Antibody designs against a bacterial YbgC/YbaW family acyl-CoA thioester hydrolase

The starting design was an antibody Fv that sat across a short helical stretch and neighbouring loops of its target, a bacterial YbgC/YbaW family acyl-CoA thioester hydrolase. All structures and binding effects described here were predicted by computer, and none was measured in a laboratory.

Target sequence: MLEMQIQPRFQETDALGHINNTVPAVWFESARDPLFRIFSPDLDVHNWHLIIAGYTVQFKRELFYGQSVTIKTGVRRIGSSSFTIWQEAWQQGELAVTGETTLIHFDYRARQSIPLSETHREGLRAWLIES

Starting design: VH: EVQLVESGGGLIQPGGSLRLSCAASGLTISSYMMSWVRQAPGKGLEWVSVILQNGRTFYADSVKGRFTISRDNSKNTLYLQMNSLRAEDTAVYYCARMLKRLDSWGQGTLVTVSS VL: DIQMTQSPSSLSASVGDRVTITCQASQDILDDLNWYQQKPGKAPKLLIYDATSLQTGVPSRFSGSGSGTDFTFTISSLQPEDIATYYCQQDSYLPLTFGQGTRLEIK

Structure prediction before any mutation:
């Protein structure tokens, strides 16, 4: 899986003394960029062919300021025109948050899904998580 | 109306100890992050310490190991225990509420450390 | 630690003038930058939070702009009651750190 180290910002701490529960979704979004570069190497919005169909976030443990968080990102599933990204946030060796995001390869002009190319599949397969 | 009133400042010799108090009204101290910020005479602002709602505490390196932030929720009062005081600790000490930012401040209490 | 550098350290201007103060962070702090006003013998007062947002009850002549490392505080039309020292402060990471202050005087 891809790994990204995050230092939580103090500003991300809520009034209860934990990292706000909306923050991990933002970290997950940033951590997807290496997979998105398979489709758009420069992340060019004028040549963008991906749309998010949906995502879920599950909270297992609280996250705290002052300790690094490891974001792990992988591909869970590769479909005909879609793929699923699986993500985990770890702190102090404990799994705290999981996320799953479904992406569709999409033609914005035609407003329809388009098949993943073999180049796309090969790029995604490099990060495929073994079950 | 939110009010924060510091007390306990005064003149103390180097190596001495003081406890500052910050009495709150118009807010429940345990519902917010609370900070101490100090200002040496004629100088700028320096953050000293914060206590979070869950009781976690953090300190500036210059005071770590010598100062302890705490609160008594039944008295709605924030404290700063200052030990092993040094001349460079001479300052006006403010308590402040953090509703994300330092948005409510007390009037300050002067601590002078000199022989 | 994140160093905050204000410029200028002092400033004189006339009533009605546009006043600009800059603040530079030693590293990227996104928009986690606040501005305070401190009048002589008084506690600081929060004016601007998150770089651009005006605190409740603060006159609209005060504004903030910038992101990342470079920030600007502006008084669009200086008033006599604006005599104070102004501080920027970051809250991205502990320790919370302030600029050295800018003392503003009226000519």
């Amino acid at each position: 899986m891809l790994e990204m180290q995050i230092q939580p910002r103090f500003q991300e701490t809520d009034a209860l003394g934990h990292i706000n529960n909306t923050v991990p979704a933002v970290w997950f979004e940033s951590a997807r960029d290496p997979l998105f570069r398979i489709f758009s190497p420069d992340l060019d919005v004028h040549n963008w062919h991906l749309i998010i169909a949906g995502y879920t976030v599950q909270f297992k443990r609280e996250l705290f300021y002052g300790q690094s968080v490891t974001i792990k990102t992988g591909v869970r599933r590769i479909g005909s025109s879609s793929f699923t990204i699986w993500q985990e946030a770890w702190q102090q060796g404990e799994l705290a948050v999981t996320g799953e995001t479904t992406l569709i390869h999409f033609d914005y002009r035609a407003r329809q899904s388009i098949p993943l190319s073999e180049t796309h599949r090969e790029g995604l397969r490099a990060w495929l998580i073994e079950s | 109306e939110v009010q924060l009133v510091e007390s306990g400042g005064g003149l103390i010799q180097p190596g001495g100890s003081l406890r500052l108090s910050c009495a709150a009204s118009g807010l429940t101290i345990s519902s917010y992050m609370m900070s101490w910020v100090r200002q040496a005479p004629g100088k700028g602002l320096e953050w000293v310490s914060v206590i979070l709602q869950n009781g976690r505490t953090f300190y500036a390196d210059s005071v770590k190991g010598r100062f302890t932030i705490s609160r008594d929720n039944s008295k709605n009062t924030l404290y700063l225990q200052m030990n092993s005081l040094r001349a460079e600790d001479t300052a006006v000490y403010y308590c402040a509420r953090m509703l994300k930012r330092l948005d409510s401040w007390g009037q300050g209490t002067l601590v002078t450390v000199s022989s | 630690d994140i160093q905050m550098t204000q410029s200028p350290s002092s400033l004189s201007a006339s009533v009605g003038d546009r006043v600009t103060i800059t603040c530079q962070a030693s590293q990227d702090i996104l928009d986690d930058l606040n501005w305070y006003q401190q009048k002589p013998g008084k506690a600081p007062k929060l004016l601007i939070y998150d770089a651009t947002s005006l605190q409740t009850g603060v006159p609209s002549r005060f504004s903030g702009s910038g992101s990342g490392t470079d920030f600007t505080f502006t008084i669009s039309s200086l008033q006599p009651e604006d005599i104070a020292t102004y501080y920027c402060q970051q809250d991205s990471y502990l320790p919370l750190t302030f600029g050295q202050g800018t003392r503003l005087e009226i000519k």

The prefixes H: and L: mark the antibody's heavy and light chains, and residues without a prefix belong to the target. Numbering is sequential along each chain.

At the start, H:Met33, H:Leu52, L:Leu94 and L:Leu96 surrounded the target's Phe10. Light CDR3 made backbone hydrogen bonds with Phe10, Gln11 and Tyr65, while L:Asp32 formed a salt bridge with Arg9. Heavy CDR2 reached the loop from Ala15 to Gly17, as well as Phe64 and Tyr65. This design served as the first template, meaning the best design so far, on which each new one was built and against which it was judged.

The first design combined H:Q53K, H:R56L, L:D50Y and L:Y93L. H:Gln53 had rested against Ala15 and Leu16, and H:Arg56 had touched Phe64 and hydrogen-bonded to the Tyr65 backbone. L:Asp50 had bonded to Gln11, and L:Tyr93 to the Gln7 backbone while lying against Arg9 and Tyr65. Together the swaps were predicted to weaken binding greatly. No reliable placement emerged, so the loss of polar contacts was only a possible cause.

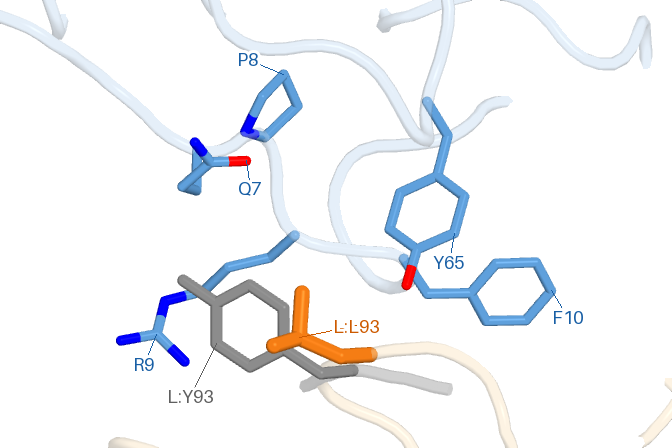
The L:Y93L swap, with the old side chain in gray, the new one in orange and target residues including Gln7, Arg9 and Tyr65 in blue. Each close-up shows one of several predicted models, with close polar atoms joined by dashes; only those that persist from model to model count as bonds in the text.

Next came H:L52I, H:F58A, H:M98I and L:S92V. H:Leu52 had contacted Phe10 and Gly17, H:Phe58 had leaned on Tyr65, H:Met98 had grazed Phe10, and L:Ser92 had paired its backbone with that of Phe10. This set was predicted to impair binding severely. The complex could not be modelled with confidence, and no single swap could be blamed.

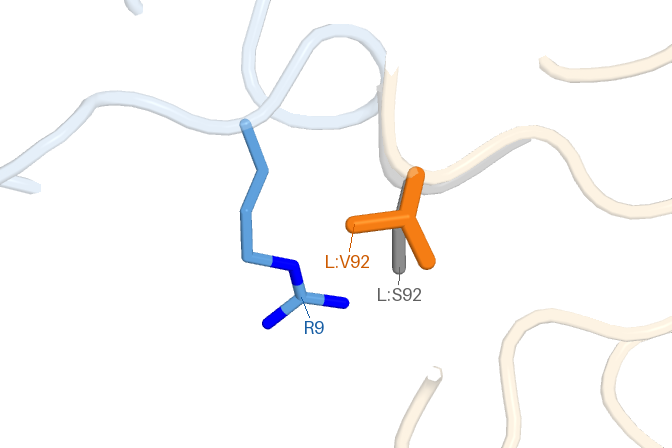
The L:S92V swap beside target Arg9.

L:S92P alone changed the serine that shared a backbone hydrogen bond with Phe10. It was predicted to weaken binding sharply, and left the antibody's position uncertain. Proline restricts the backbone and has no amide hydrogen, so it probably disturbed the loop's pairing with the target.

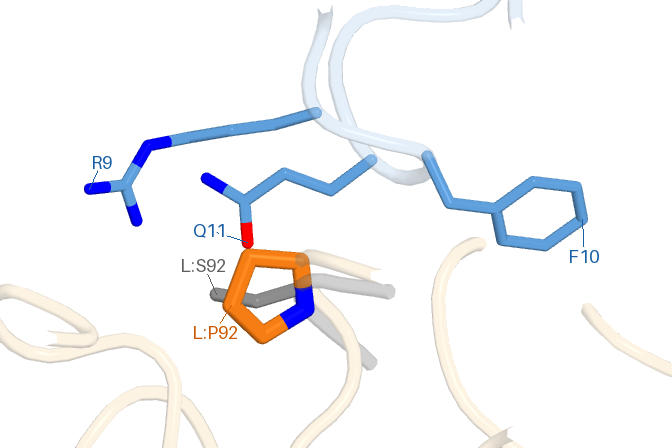
The L:S92P swap with target Arg9, Phe10 and Gln11.

L:L94T replaced a leucine that touched Phe10 and Tyr65 and bonded to Tyr65 through its backbone. The swap was predicted to strengthen binding, and this design became the template. Threonine kept those contacts and added a hydrogen bond to Tyr65, although H:Leu52 lost touch with Gly17. Its hydroxyl probably supplied a polar partner that leucine could not, while its methyl group preserved some packing.

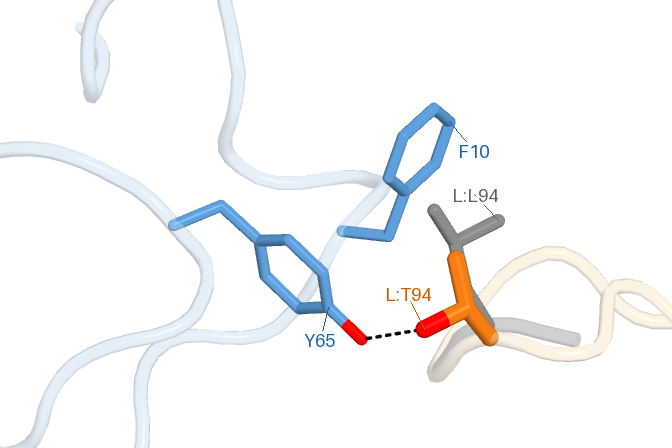
The L:L94T swap with target Phe10 and Tyr65.

The following design carried H:M33F, H:Q53S and H:R56Q. In the template, H:Met33 touched Phe10, H:Gln53 lay against Leu16 and bonded to the Ala15 and Gly17 backbones, and H:Arg56 touched Phe64. The combination was predicted to improve binding, and all three swaps were carried forward. H:Phe33 spanned Phe10, Thr13 and Gly17, H:Ser53 bonded to the backbone from Ala15 through Gly17, and H:Gln56 bonded to the Tyr65 backbone. Gln11 exchanged a hydrogen bond from L:Asp50 for one from L:Asp91. Broader packing and better backbone pairing may both have helped, but their shares could not be separated.

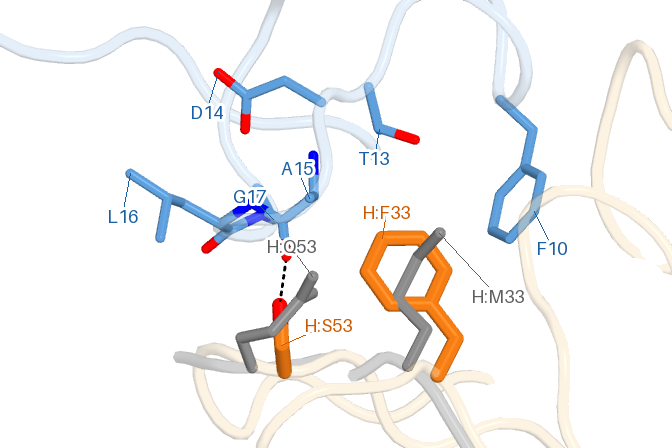
The H:Q53S and H:M33F swaps with target Phe10 and the stretch from Thr13 to Gly17.

H:K100R altered a CDR3 lysine that bonded through its backbone to Gln11 and through its side chain to the Thr13 backbone. Predicted binding was about the same, and the template stood. Arginine kept the Gln11 bond but not the one to Thr13, and H:Ser53 lost its bond to Leu16, suggesting that neither lost bond was decisive.

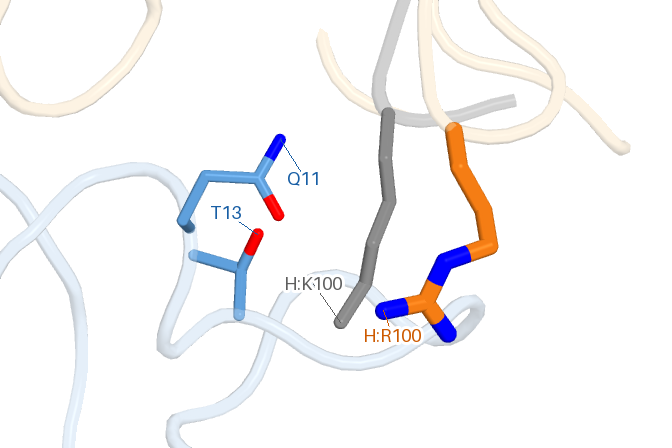
The H:K100R swap with target Gln11 and Thr13.

L:L96H exchanged one of the leucines around Phe10. It was predicted to leave binding essentially unchanged and was not adopted. Histidine still met Phe10, so its ring apparently could stand in for leucine, although H:Ser53 lost its bonds to Leu16 and Gly17, and H:Met98 its contact with Phe10.

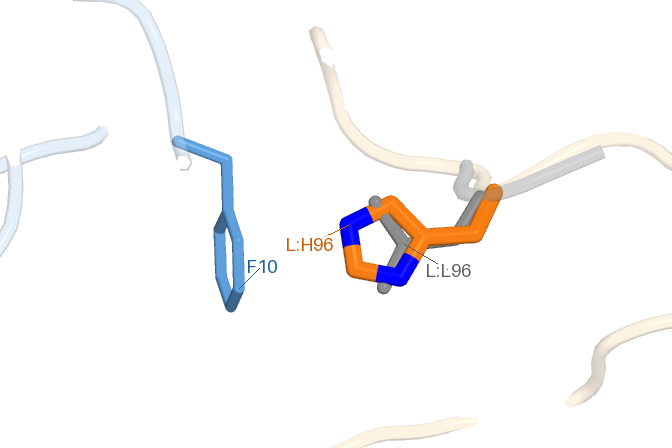
The L:L96H swap beside target Phe10.

H:I29L changed a CDR1 residue with no lasting contact with the target. Predicted binding hardly moved, and the template was retained. Leucine made no steady contact either, which probably explained the indifference.

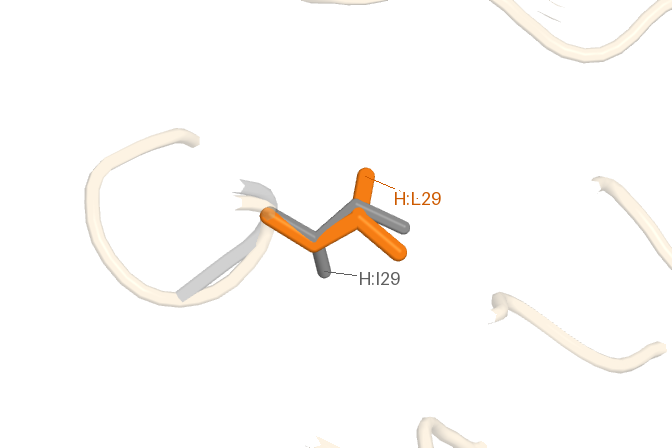
The H:I29L swap, with no target residue near enough to draw.

Another design joined H:L99D, H:K100R, H:R101Q and L:L96H. H:Leu99 and H:Arg101 had made no consistent target contact, H:Lys100 had bonded to Gln11 and Thr13, and L:Leu96 had touched Phe10. These swaps were predicted to strengthen binding, and the design became the template. H:Arg100 now bonded to both the side chain and backbone of Gln11 and to the Thr13 backbone. H:Gln101 brushed Gln11, H:Asp99 had no steady partner, and L:His96 met Phe10. Some hydrogen bonds from H:Ser53 and L:Tyr93 disappeared. Since H:K100R and L:L96H had each been neutral alone, one possibility was that the changed neighbours helped orient the arginine.

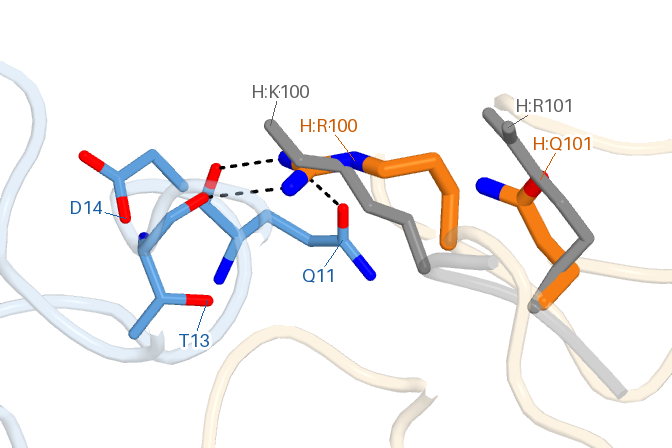
The H:K100R and H:R101Q swaps with target Gln11, Thr13 and Asp14.

H:F58H, L:L30Y, L:D91S and L:Y93R were then tried together. H:Phe58 had covered Tyr65 and Gly66, L:Leu30 had touched Arg9, L:Asp91 had bonded to Gln11, and L:Tyr93 had lain along Gln7 and Arg9. The set was predicted to impair binding greatly. H:His58 kept only Tyr65, L:Tyr30 and L:Ser91 kept their predecessors' partners, and L:Arg93 left Arg9 and bonded to the Gln7 and Pro8 backbones. H:Arg100 lost part of its bonding to Gln11. That loss, or the added positive charge near Arg9, may have contributed.

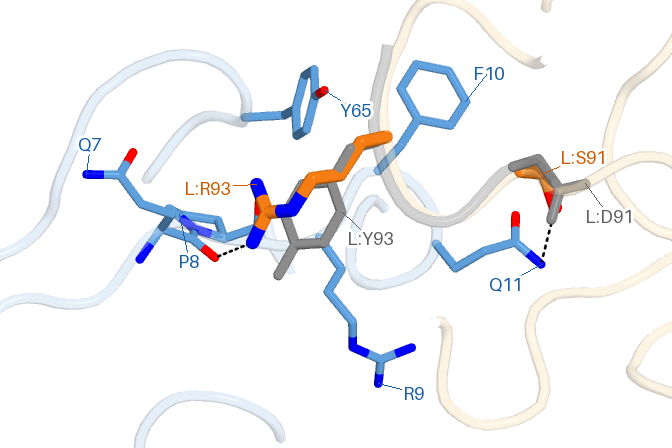
The L:Y93R and L:D91S swaps with target Gln7 through Gln11 and Tyr65.

The next design comprised H:N54F, L:S92I and L:Y93D. H:Asn54 had bonded to the Gly17 backbone and L:Ser92 to that of Phe10, while L:Tyr93 had touched Gln7 and Arg9. These changes were predicted to weaken binding substantially. H:Phe54 shifted to Leu16 and His18, L:Ile92 touched Arg9 and paired with the Phe10 and Gln11 backbones, and L:Asp93 bonded to Phe10 and Tyr65. The new contacts apparently did not repay the loss of tyrosine packing and of hydrogen bonds from H:Asn54, H:Gln56 and the H:Arg100 backbone.

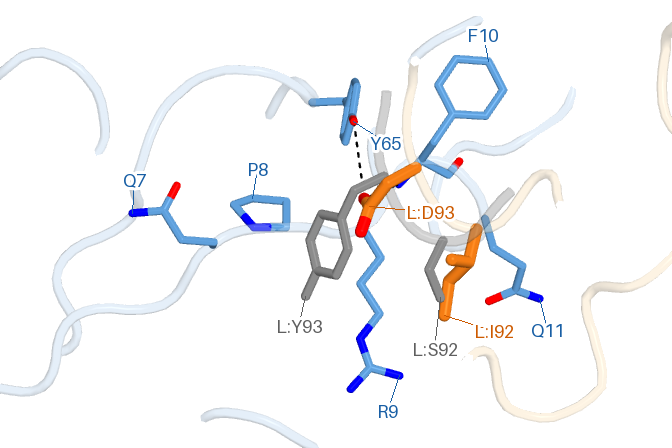
The L:Y93D and L:S92I swaps with target Gln7 through Gln11 and Tyr65.

H:S31Q lengthened a side chain that only skimmed Ala15. Binding was predicted to stay about level, so the template remained. Glutamine was just as peripheral, and a restored bond from H:Ser53 to Leu16 brought no evident benefit.

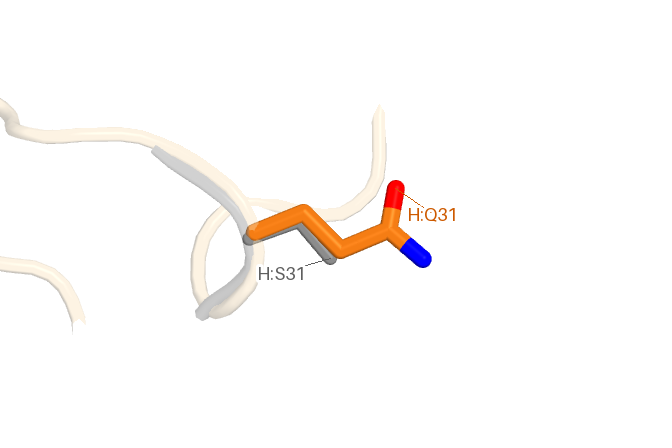
The H:S31Q swap, with no target residue close enough to show.

H:S31Y, H:S53I, L:S92M and L:H96W followed. H:Ser31 had grazed Ala15, H:Ser53 had bonded to its backbone, and L:Ser92 and L:His96 had engaged Phe10. The group was predicted to impair binding. H:Tyr31 found no steady partner, H:Ile53 traded the hydrogen bond for contact with Leu16, L:Met92 kept its backbone bond and reached Arg9, and L:Trp96 stayed on Phe10. H:Val50 and L:Thr94 both lost Phe10, suggesting that added bulk disturbed the pocket.

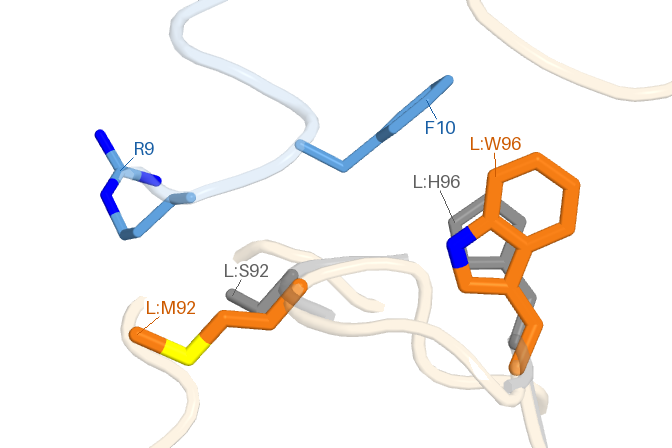
The L:S92M and L:H96W swaps with target Arg9 and Phe10.

H:L52Y, H:M98Y and L:T94L all changed residues touching Phe10, and L:Thr94 had also bonded to Tyr65. Together they were predicted to weaken binding severely. Both tyrosines met Phe10, with H:Tyr52 also reaching Thr13 and Gly17 and H:Tyr98 bonding to Gln11. However, L:Leu94 lacked the side-chain bond to Tyr65, H:Val50 lost Phe10, and H:Asn54 moved from Gly17 to Leu16. Crowding may have compounded the reversal of a favorable swap.

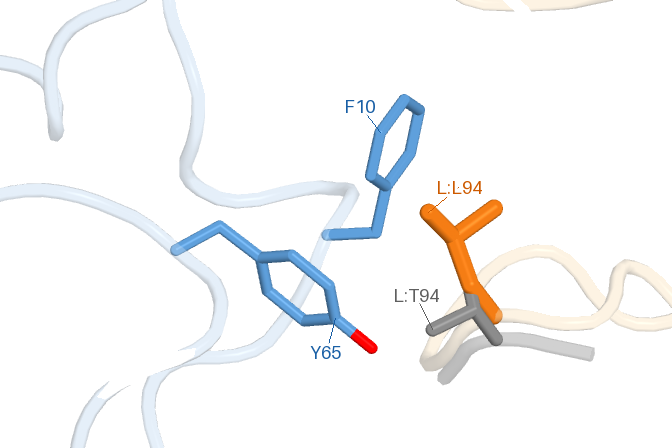
The L:T94L swap with target Phe10 and Tyr65.

The best design overall carried H:M33F, H:Q53S, H:R56Q, H:L99D, H:K100R, H:R101Q, L:L94T and L:L96H. These swaps were predicted to improve binding greatly over the start, and the interface was modelled with confidence.

Final design: VH: EVQLVESGGGLIQPGGSLRLSCAASGLTISSYFMSWVRQAPGKGLEWVSVILSNGQTFYADSVKGRFTISRDNSKNTLYLQMNSLRAEDTAVYYCARMDRQLDSWGQGTLVTVSS VL: DIQMTQSPSSLSASVGDRVTITCQASQDILDDLNWYQQKPGKAPKLLIYDATSLQTGVPSRFSGSGSGTDFTFTISSLQPEDIATYYCQQDSYTPHTFGQGTRLEIK

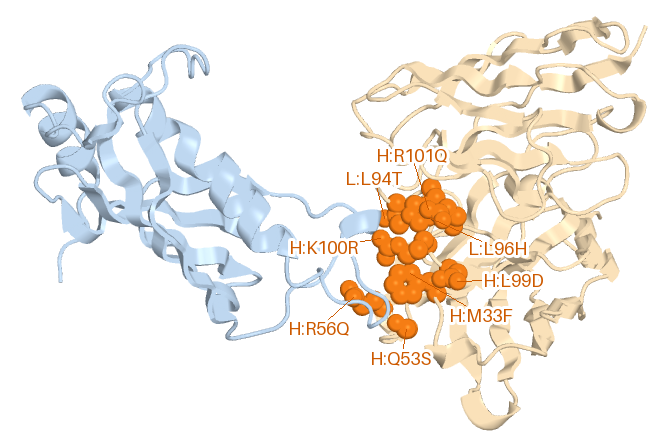
The whole final complex, with the target in pale blue, the binder in pale orange and side chains that differ from the start as orange spheres.

The predictions favored a close, largely nonpolar pocket for Phe10, formed by H:Phe33, H:Val50, H:Leu52, H:Met98, L:Thr94 and either leucine or histidine at L:96. Around it they favored polar side chains able to bond to the target's backbone, namely H:Ser53, H:Asn54 and H:Gln56. Gln11 was held by L:Asp91 and by H:Arg100, which featured in a gain only when flanked by H:Asp99 and H:Gln101. Arg9 was met by acidic L:Asp32 and by packing from L:Leu30 and L:Tyr93. Tyr65 was served by aromatic H:Phe58 and the small, hydroxyl-bearing L:Thr94, the only gain traced to a single swap.

The clearest thing the predictions disfavored was proline at L:92. Less certainly, because the swaps came in groups, they argued against larger residues at that position, replacing L:Tyr93 or H:Phe58, putting hydrophobic side chains at the polar heavy CDR2 positions, and adding bulky rings at H:52, H:98 or L:96. The peripheral swaps H:I29L and H:S31Q made little predicted difference.